# Reshaping a nanobody against a conger eel CARD protein

The target is a CARD domain-containing protein from Conger conger.

Target sequence: MAQHFIDRHRTALIQRVCDVTAILDRLLECGVVTQSGYDEIQAGNTKQDKMRKLLSGPIHSGGEIAKDALLEILQAQEPFLVEDLKPHKG

Starting nanobody (both chains numbered sequentially): QVQLVESGGGLVQAGGSLRLSCAASGSIASINAMGWYRQAPGKERELVAAIADNGRTGYADSVKGRFTISRDNAKNTVYLQMNSLKPEDTAVYYCNFIVLRIRLRRLELEEYWGKGTPVTVSS

The two are predicted to dock like this:
């Protein structure tokens, strides 16, 4: 099976995502993250810690639906990051 | 049925300026992100500038300091101010809108594209 974009680029997402709060707000709205999960992730000391918690917690447990949602949010919020990580096709 | 309409393209001398606009021609939900892409002949389309609904912007390295993206949410319009234009900026410029919809607790991405507006920068 092909690896999901989110899993393939885990390290890059941890290092390069800038606005974790905007991503969490969208994930809360669509139910991928619960309010308690949101609060736990926001308690992280760094953006990297927040991304690690997000990816290891609700994104991991939510499976393909959660990973798809995160990718769609990233396309809107982090379009240069997503563009840089996608393979180029004609 | 929503269509994006670009305007403001044309022919300009190197060092000059142009302001591109792009607006939706119909009713559209809250727009999560707007962006400008360009495609020169024989090249792949590239992302030039993007702006999120919280106002955060991003730019390609080749245009930083020269181009400025902005949006007017009341008019569902995105702008690209292009200053200090160079011949390598010659391309067809396309606007792009992204809408994130939540239906039945699922996130769905809708993408809208303009038809493009040509920009030619002469030396």
């Amino acid at each position: 099976m092909a690896q999901h974009f989110i899993d393939r680029h885990r390290t890059a997402l941890i290092q390069r995502v800038c606005d974790v709060t905007a991503i969490l707000d969208r994930l809360l709205e669509c139910g991928v993250v619960t309010q308690s999960g949101y609060d736990e992730i926001q308690a992280g000391n760094t953006k990297q810690d927040k991304m690690r918690k997000l990816l290891s917690g609700p994104i991991h447990s939510g499976g393909e639906i959660a990973k798809d949602a995160l990718l769609e949010i990233l396309q809107a919020q982090e379009p240069f990051l997503v563009e840089d990580l996608k393979p180029h096709k004609g | 049925q929503v269509q994006l309409v670009e305007s403001g393209g044309g022919l300009v001398q190197a060092g000059g300026s142009l302001r591109l606009s792009c607006a939706a021609s119909g009713s559209i939900a809250s727009i999560n992100a707007m962006g400008w892409y360009r495609q020169a002949p024989g090249k792949e389309r590239e992302l030039v500038a993007a702006i999120a609904d919280n106002g955060r912007t991003g730019y390609a390295d080749s245009v930083k300091g020269r181009f400025t993206i902005s949006r007017d949410n009341a008019k569902n319009t995105v702008y690209l101010q292009m200053n200090s234009l160079k011949p390598e900026d010659t391309a067809v410029y396309y606007c792009n809108f992204i809408v994130l919809r939540i239906r039945l607790r699922r996130l769905e991405l809708e993408e809208y594209w303009g038809k493009g507006t040509p920009v030619t920068v002469s030396s």

All structures and effects on binding here are inferred from computer predictions, not measured.

## 1. Positions 50 and 53

With alanine 50 changed to valine and aspartate 53 to serine, predicted affinity sinks far below the reference, our starting nanobody. Ala50 packs against the target's Pro79, and Asp53 forms a salt bridge with its Arg26. The mutant has no reliable docked position, so crowding and lost charge are only possible explanations.

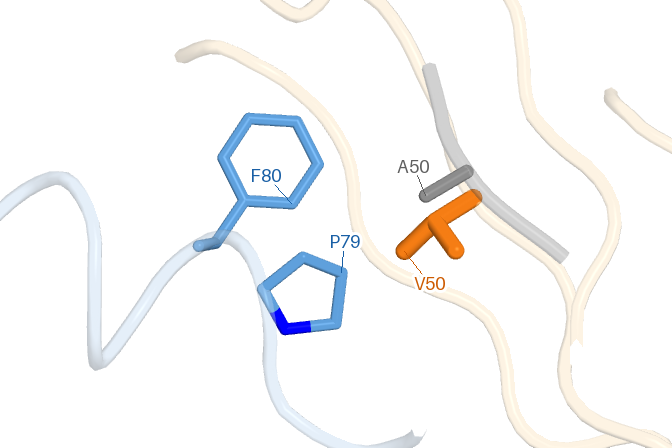
Alanine 50 to valine near Pro79 and Phe80, with the old side chain gray, the new one orange and target residues blue. Dashes in these pictures mark polar contacts in a single prediction; a bond that most other predictions lack is treated as absent in the text.

## 2. Positions 53 and 102

Changing aspartate 53 to serine and isoleucine 102 to lysine greatly impairs predicted binding. Lys102 keeps isoleucine's packing against target Glu29 and Cys30, adding a hydrogen bond to Glu29's backbone. Ser53 makes no lasting contact, so the missing salt bridge is the likelier culprit.

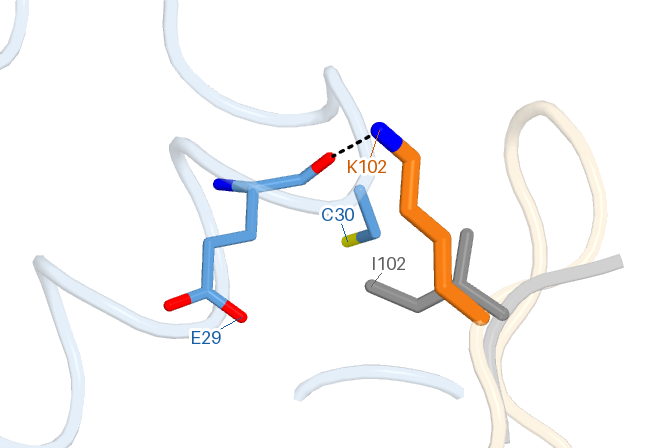
Isoleucine 102 to lysine beside target Glu29 and Cys30.

## 3. Positions 53 and 59

For aspartate 53 to tryptophan with tyrosine 59 to tryptophan, computed affinity falls steeply. The acid facing target Arg26 is gone again, while Tyr59 only grazed target Phe80. The model cannot place this mutant with confidence, leaving the cause open.

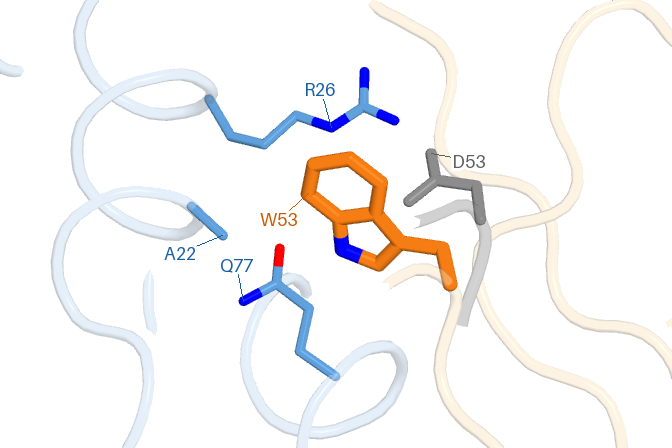
Aspartate 53 to tryptophan near target Ala22, Arg26 and Gln77.

## 4. Positions 107 and 108

Leucine 107 to phenylalanine with glutamate 108 to arginine weakens the predicted interaction. Leu107 sits against the target's Cys30, Ala69 and Ile73. The ring trades Ala69 for Arg26, and the binder's Ile102 loses target Cys30, suggesting an awkward fit. Either residue at 108 only brushes target Glu72.

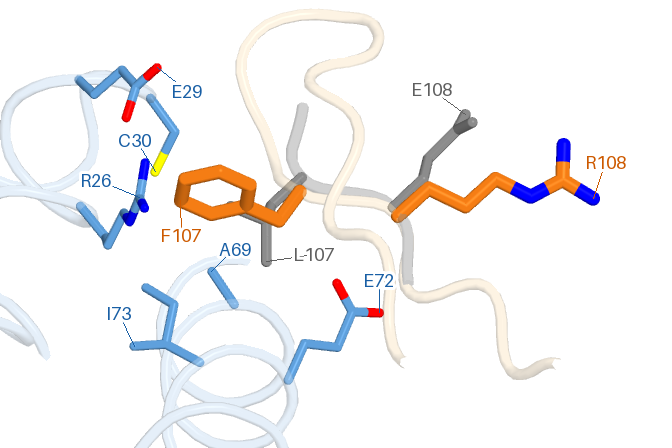
Leucine 107 to phenylalanine and glutamate 108 to arginine, with target residues including Cys30, Ala69 and Ile73.

## 5. Positions 108 and 109

Next to the reference, glutamate 108 to arginine with leucine 109 to arginine is predicted to bind better. Arg109 preserves leucine's packing on target Glu72 and Gln75, adding a salt bridge to the first and hydrogen bonds to both. Arg108 stays peripheral, so the new charge pairing at 109 is the plausible driver. This mutant becomes the reference.

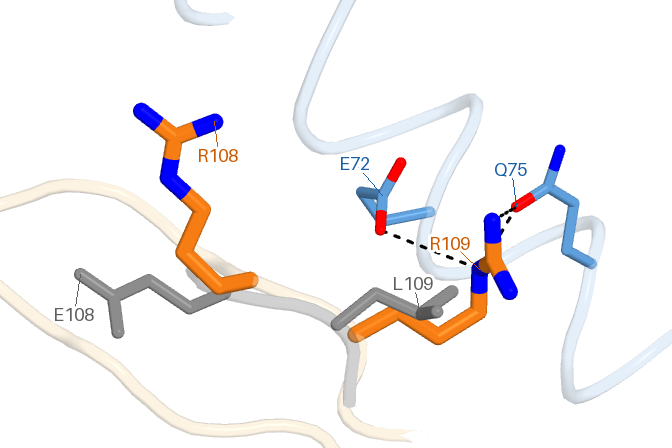
Leucine 109 to arginine and glutamate 108 to arginine by target Glu72 and Gln75.

## 6. Positions 32 and 111

Asparagine 32 to aspartate plus glutamate 111 to lysine gives a looser predicted grip. Asp32 turns a glancing contact with target Arg26 into a salt bridge, and position 111 has no stable contact either way. The binder's Leu107 slips off target Glu72, but the contacts do not really explain the decline.

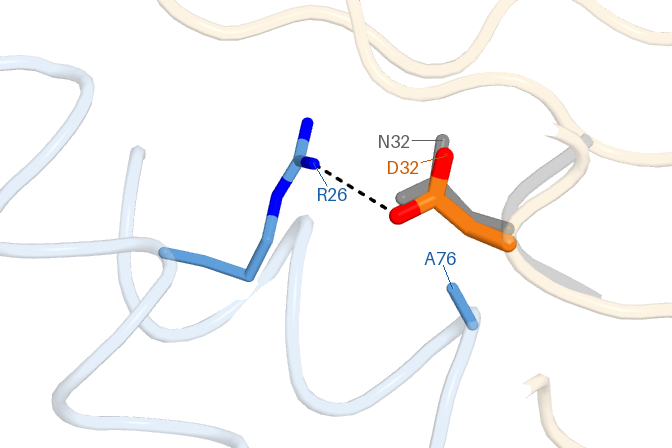
Asparagine 32 to aspartate near target Arg26 and Ala76.

## 7. Positions 32 and 52

With asparagine 32 to aspartate and alanine 52 to valine, modelled affinity probably rises above the reference. Asp32 takes over the bridge to target Arg26 from Asp53, which now hydrogen-bonds to target Gln77. The larger Val52 packs against Gln77, which alanine scarcely reached. Since Asp32 also appears in mutant 6, its partner substitution evidently matters. Both changes carry forward.

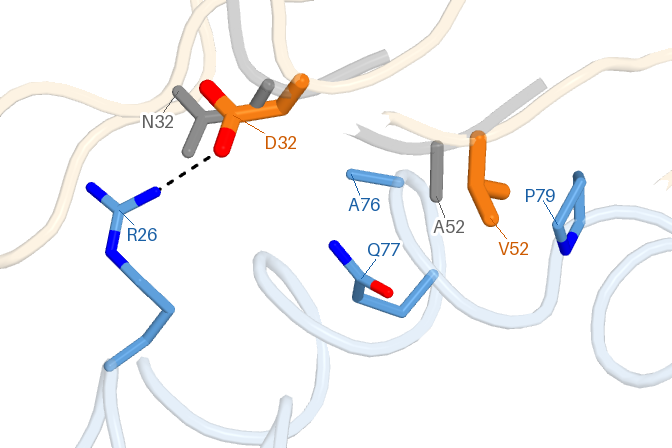
Asparagine 32 to aspartate and alanine 52 to valine, with target Arg26, Ala76, Gln77 and Pro79.

## 8. Positions 53 and 107

Changing aspartate 53 to tyrosine and leucine 107 to methionine has essentially no net effect on predicted binding. Tyr53 gives up the hydrogen bond to target Gln77, while flexible Met107 keeps target Cys30 and Ile73 covered. Asp53 may be easier to spare now that Asp32 pairs with target Arg26. The reference stays.

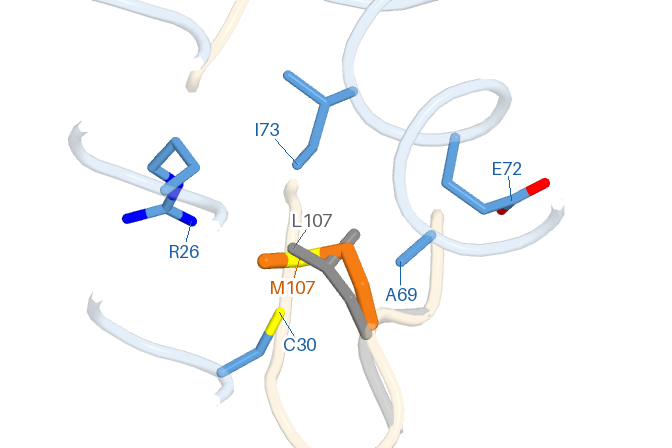
Leucine 107 to methionine among target Arg26, Cys30, Ala69, Glu72 and Ile73.

## 9. Positions 102 and 107

For isoleucine 102 to valine with leucine 107 to glycine, expected affinity drops sharply. Val102 still packs on target Glu29 and Cys30. Gly107, having no side chain, abandons target Cys30 and Ile73, and uncovering that hydrophobic patch probably accounts for much of the loss.

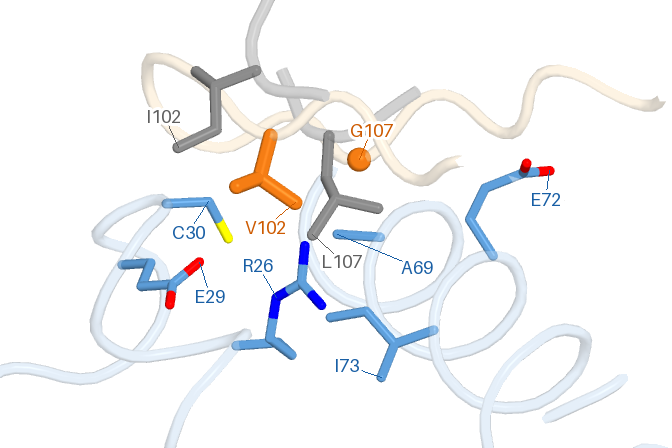
Leucine 107 to glycine and isoleucine 102 to valine, with target residues including Glu29, Cys30 and Ile73.

## 10. Positions 56 and 100

Arginine 56 to asparagine with leucine 100 to tryptophan greatly weakens the modelled interaction. Arg56 bridges to target Glu78 and hydrogen-bonds to the backbone of target Gln77, while Leu100 nestles against target Arg26, Ile73 and Ala76. No dependable arrangement emerges for the mutant. Lost charge or excess bulk could each be responsible.

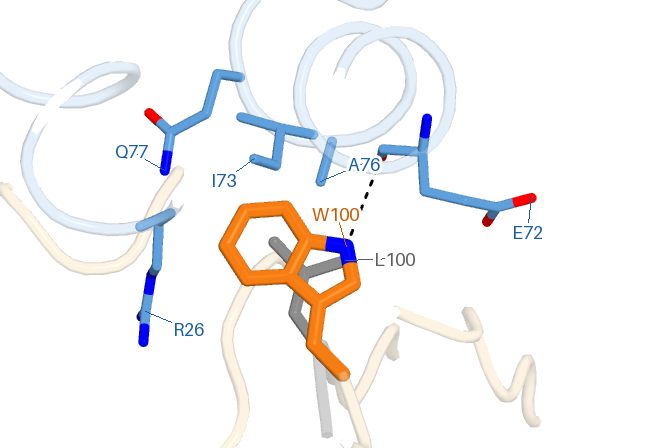
Leucine 100 to tryptophan near target Arg26, Ile73 and Ala76.

## 11. Positions 33 and 104

Compared with the reference, alanine 33 to methionine with leucine 104 to proline binds better in the model. Met33 extends alanine's contact with target Ala76 to Pro79. Pro104 only skims target Cys30 but may stiffen the CDR3 loop, where Arg105 gains a backbone hydrogen bond to that cysteine. The binder's Asp53 also recovers its bridge to target Arg26. This pair joins the reference.

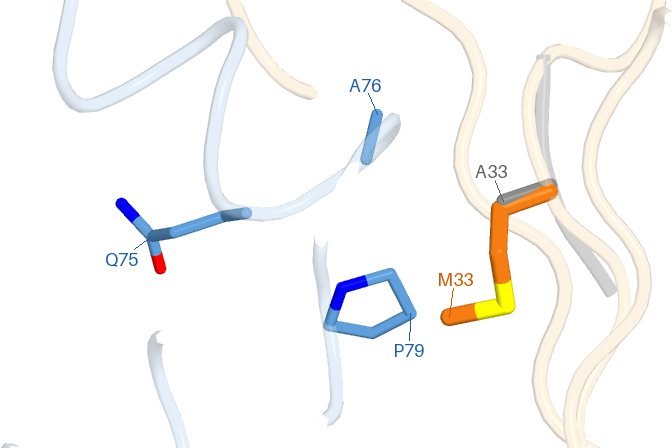
Alanine 33 to methionine beside target Gln75, Ala76 and Pro79.

## 12. Positions 56 and 107

Arginine 56 to alanine plus leucine 107 to phenylalanine is predicted to bind far more loosely. Phe107 retains leucine's contacts and adds target Glu72. Ala56 loses everything arginine held on the target: Cys18, the Gln77 backbone and Glu78. That probably dominates, although Phe107 also features in the weaker mutant 4.

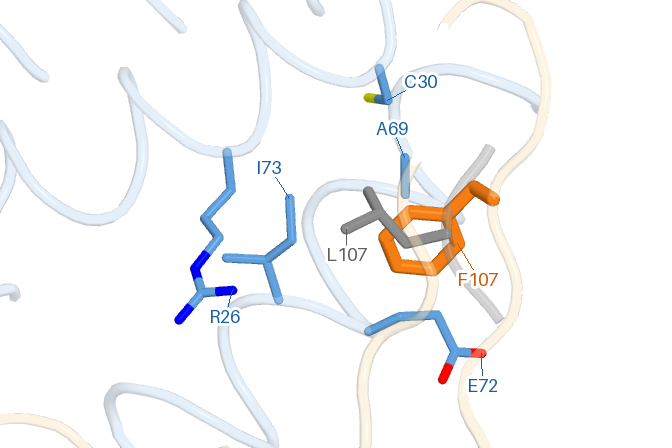
Leucine 107 to phenylalanine, with target residues including Cys30, Ala69, Glu72 and Ile73.

## 13. Positions 58 and 105

With glycine 58 to asparagine and arginine 105 to tyrosine, computed affinity stays about level. Asn58 gains packing on target Phe80 and Tyr105 on target Gly31, while the binder's Leu47 loses packing on target Glu83. The hydrogen bond from 105 to target Cys30 survives, as it uses only backbone atoms. Neither substitution is kept.

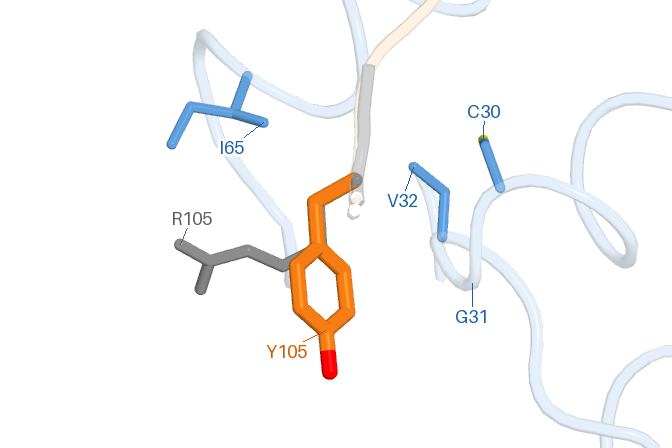
Arginine 105 to tyrosine near target Cys30, Gly31, Val32 and Ile65.

## 14. Positions 32 and 100

Changing aspartate 32 to isoleucine and leucine 100 to isoleucine impairs predicted binding. Ile100 touches target Ile73 and Ala76 just as leucine does. Ile32 swaps the salt bridge with target Arg26 for packing on Ala76 and Gln77, apparently a poor trade.

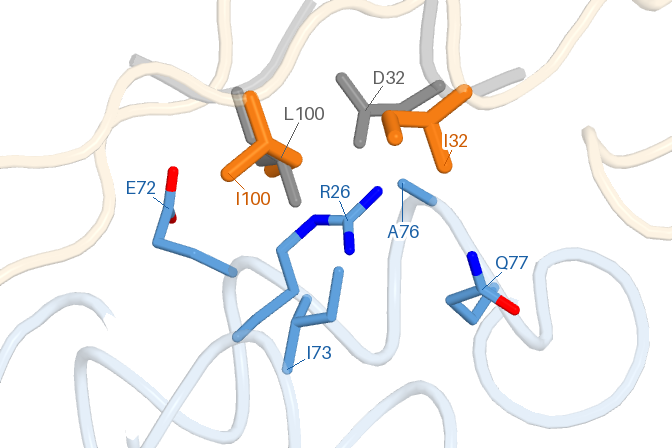
Leucine 100 to isoleucine and aspartate 32 to isoleucine, with target Arg26, Ile73, Ala76 and Gln77.

## 15. Positions 104 and 107

For proline 104 to serine with leucine 107 to tryptophan, modelled affinity falls. Trp107 leaves target Ala69, reaching Arg26 and Glu29 instead and hydrogen-bonding to Arg26's backbone. Ser104 drifts away, and the binder's Arg105 loses its bond to target Cys30. A bulky ring or a floppier loop may unsettle the fit.

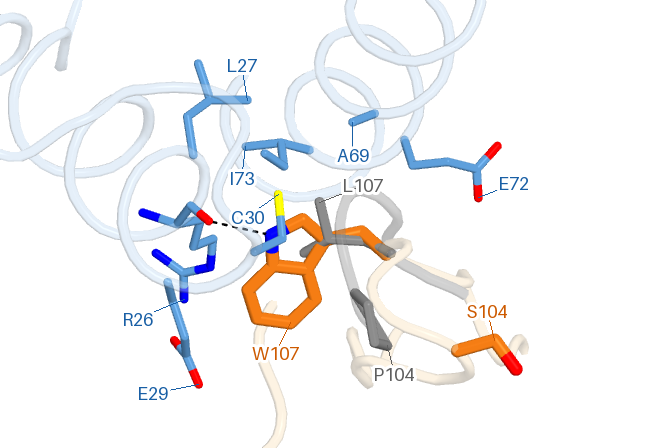
Leucine 107 to tryptophan and proline 104 to serine, with target residues including Arg26, Glu29, Cys30 and Ile73.

## 16. Positions 54 and 56

Asparagine 54 to leucine with arginine 56 to asparagine weakens the predicted interaction. Leucine's side chain cannot replace Asn54's hydrogen bond to target Asp19. The short, neutral Asn56 loses target Cys18, Gln77 and Glu78. Both new residues merely graze Asp19, so lost polar contacts are the likely cause.

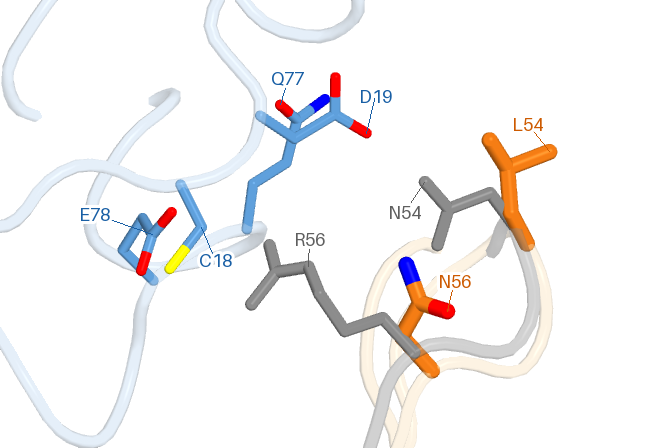
Arginine 56 to asparagine and asparagine 54 to leucine near target Cys18, Asp19, Gln77 and Glu78.

## What this target wants

Mutant 11 is the best design overall, with a confidently modelled interface and much stronger predicted binding than the start. It carries Asp32, Met33, Val52, Pro104, Arg108 and Arg109.

Final sequence: QVQLVESGGGLVQAGGSLRLSCAASGSIASIDMMGWYRQAPGKERELVAAIVDNGRTGYADSVKGRFTISRDNAKNTVYLQMNSLKPEDTAVYYCNFIVLRIRPRRLRREEYWGKGTPVTVSS

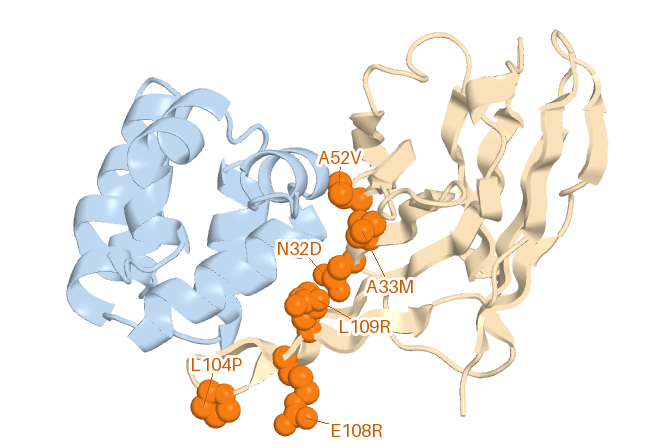
The whole final complex, with the target pale blue, the binder pale orange and side chains that differ from the start as orange spheres.

The predictions favor complementary charges: binder Asp32 and Asp53 facing target Arg26, Arg56 facing target Glu78, and Arg109 facing target Glu72. Binder Asn54 adds a hydrogen bond to target Asp19.

They also favor medium-sized hydrophobic side chains. The binder's Ile98, Leu100, Ile102 and Leu107 cover the helical surface around target Cys30, Ala69, Ile73 and Ala76. Its Met33, Leu47 and Val52 pack along the target's stretch from Ala76 to Phe80, and Pro104 may steady CDR3.

Substitutions always come in pairs here, so individual blame is tentative. Still, the predictions argue against replacing Arg56, leaving target Arg26 without an acidic partner, or putting glycine or an aromatic ring at binder position 107.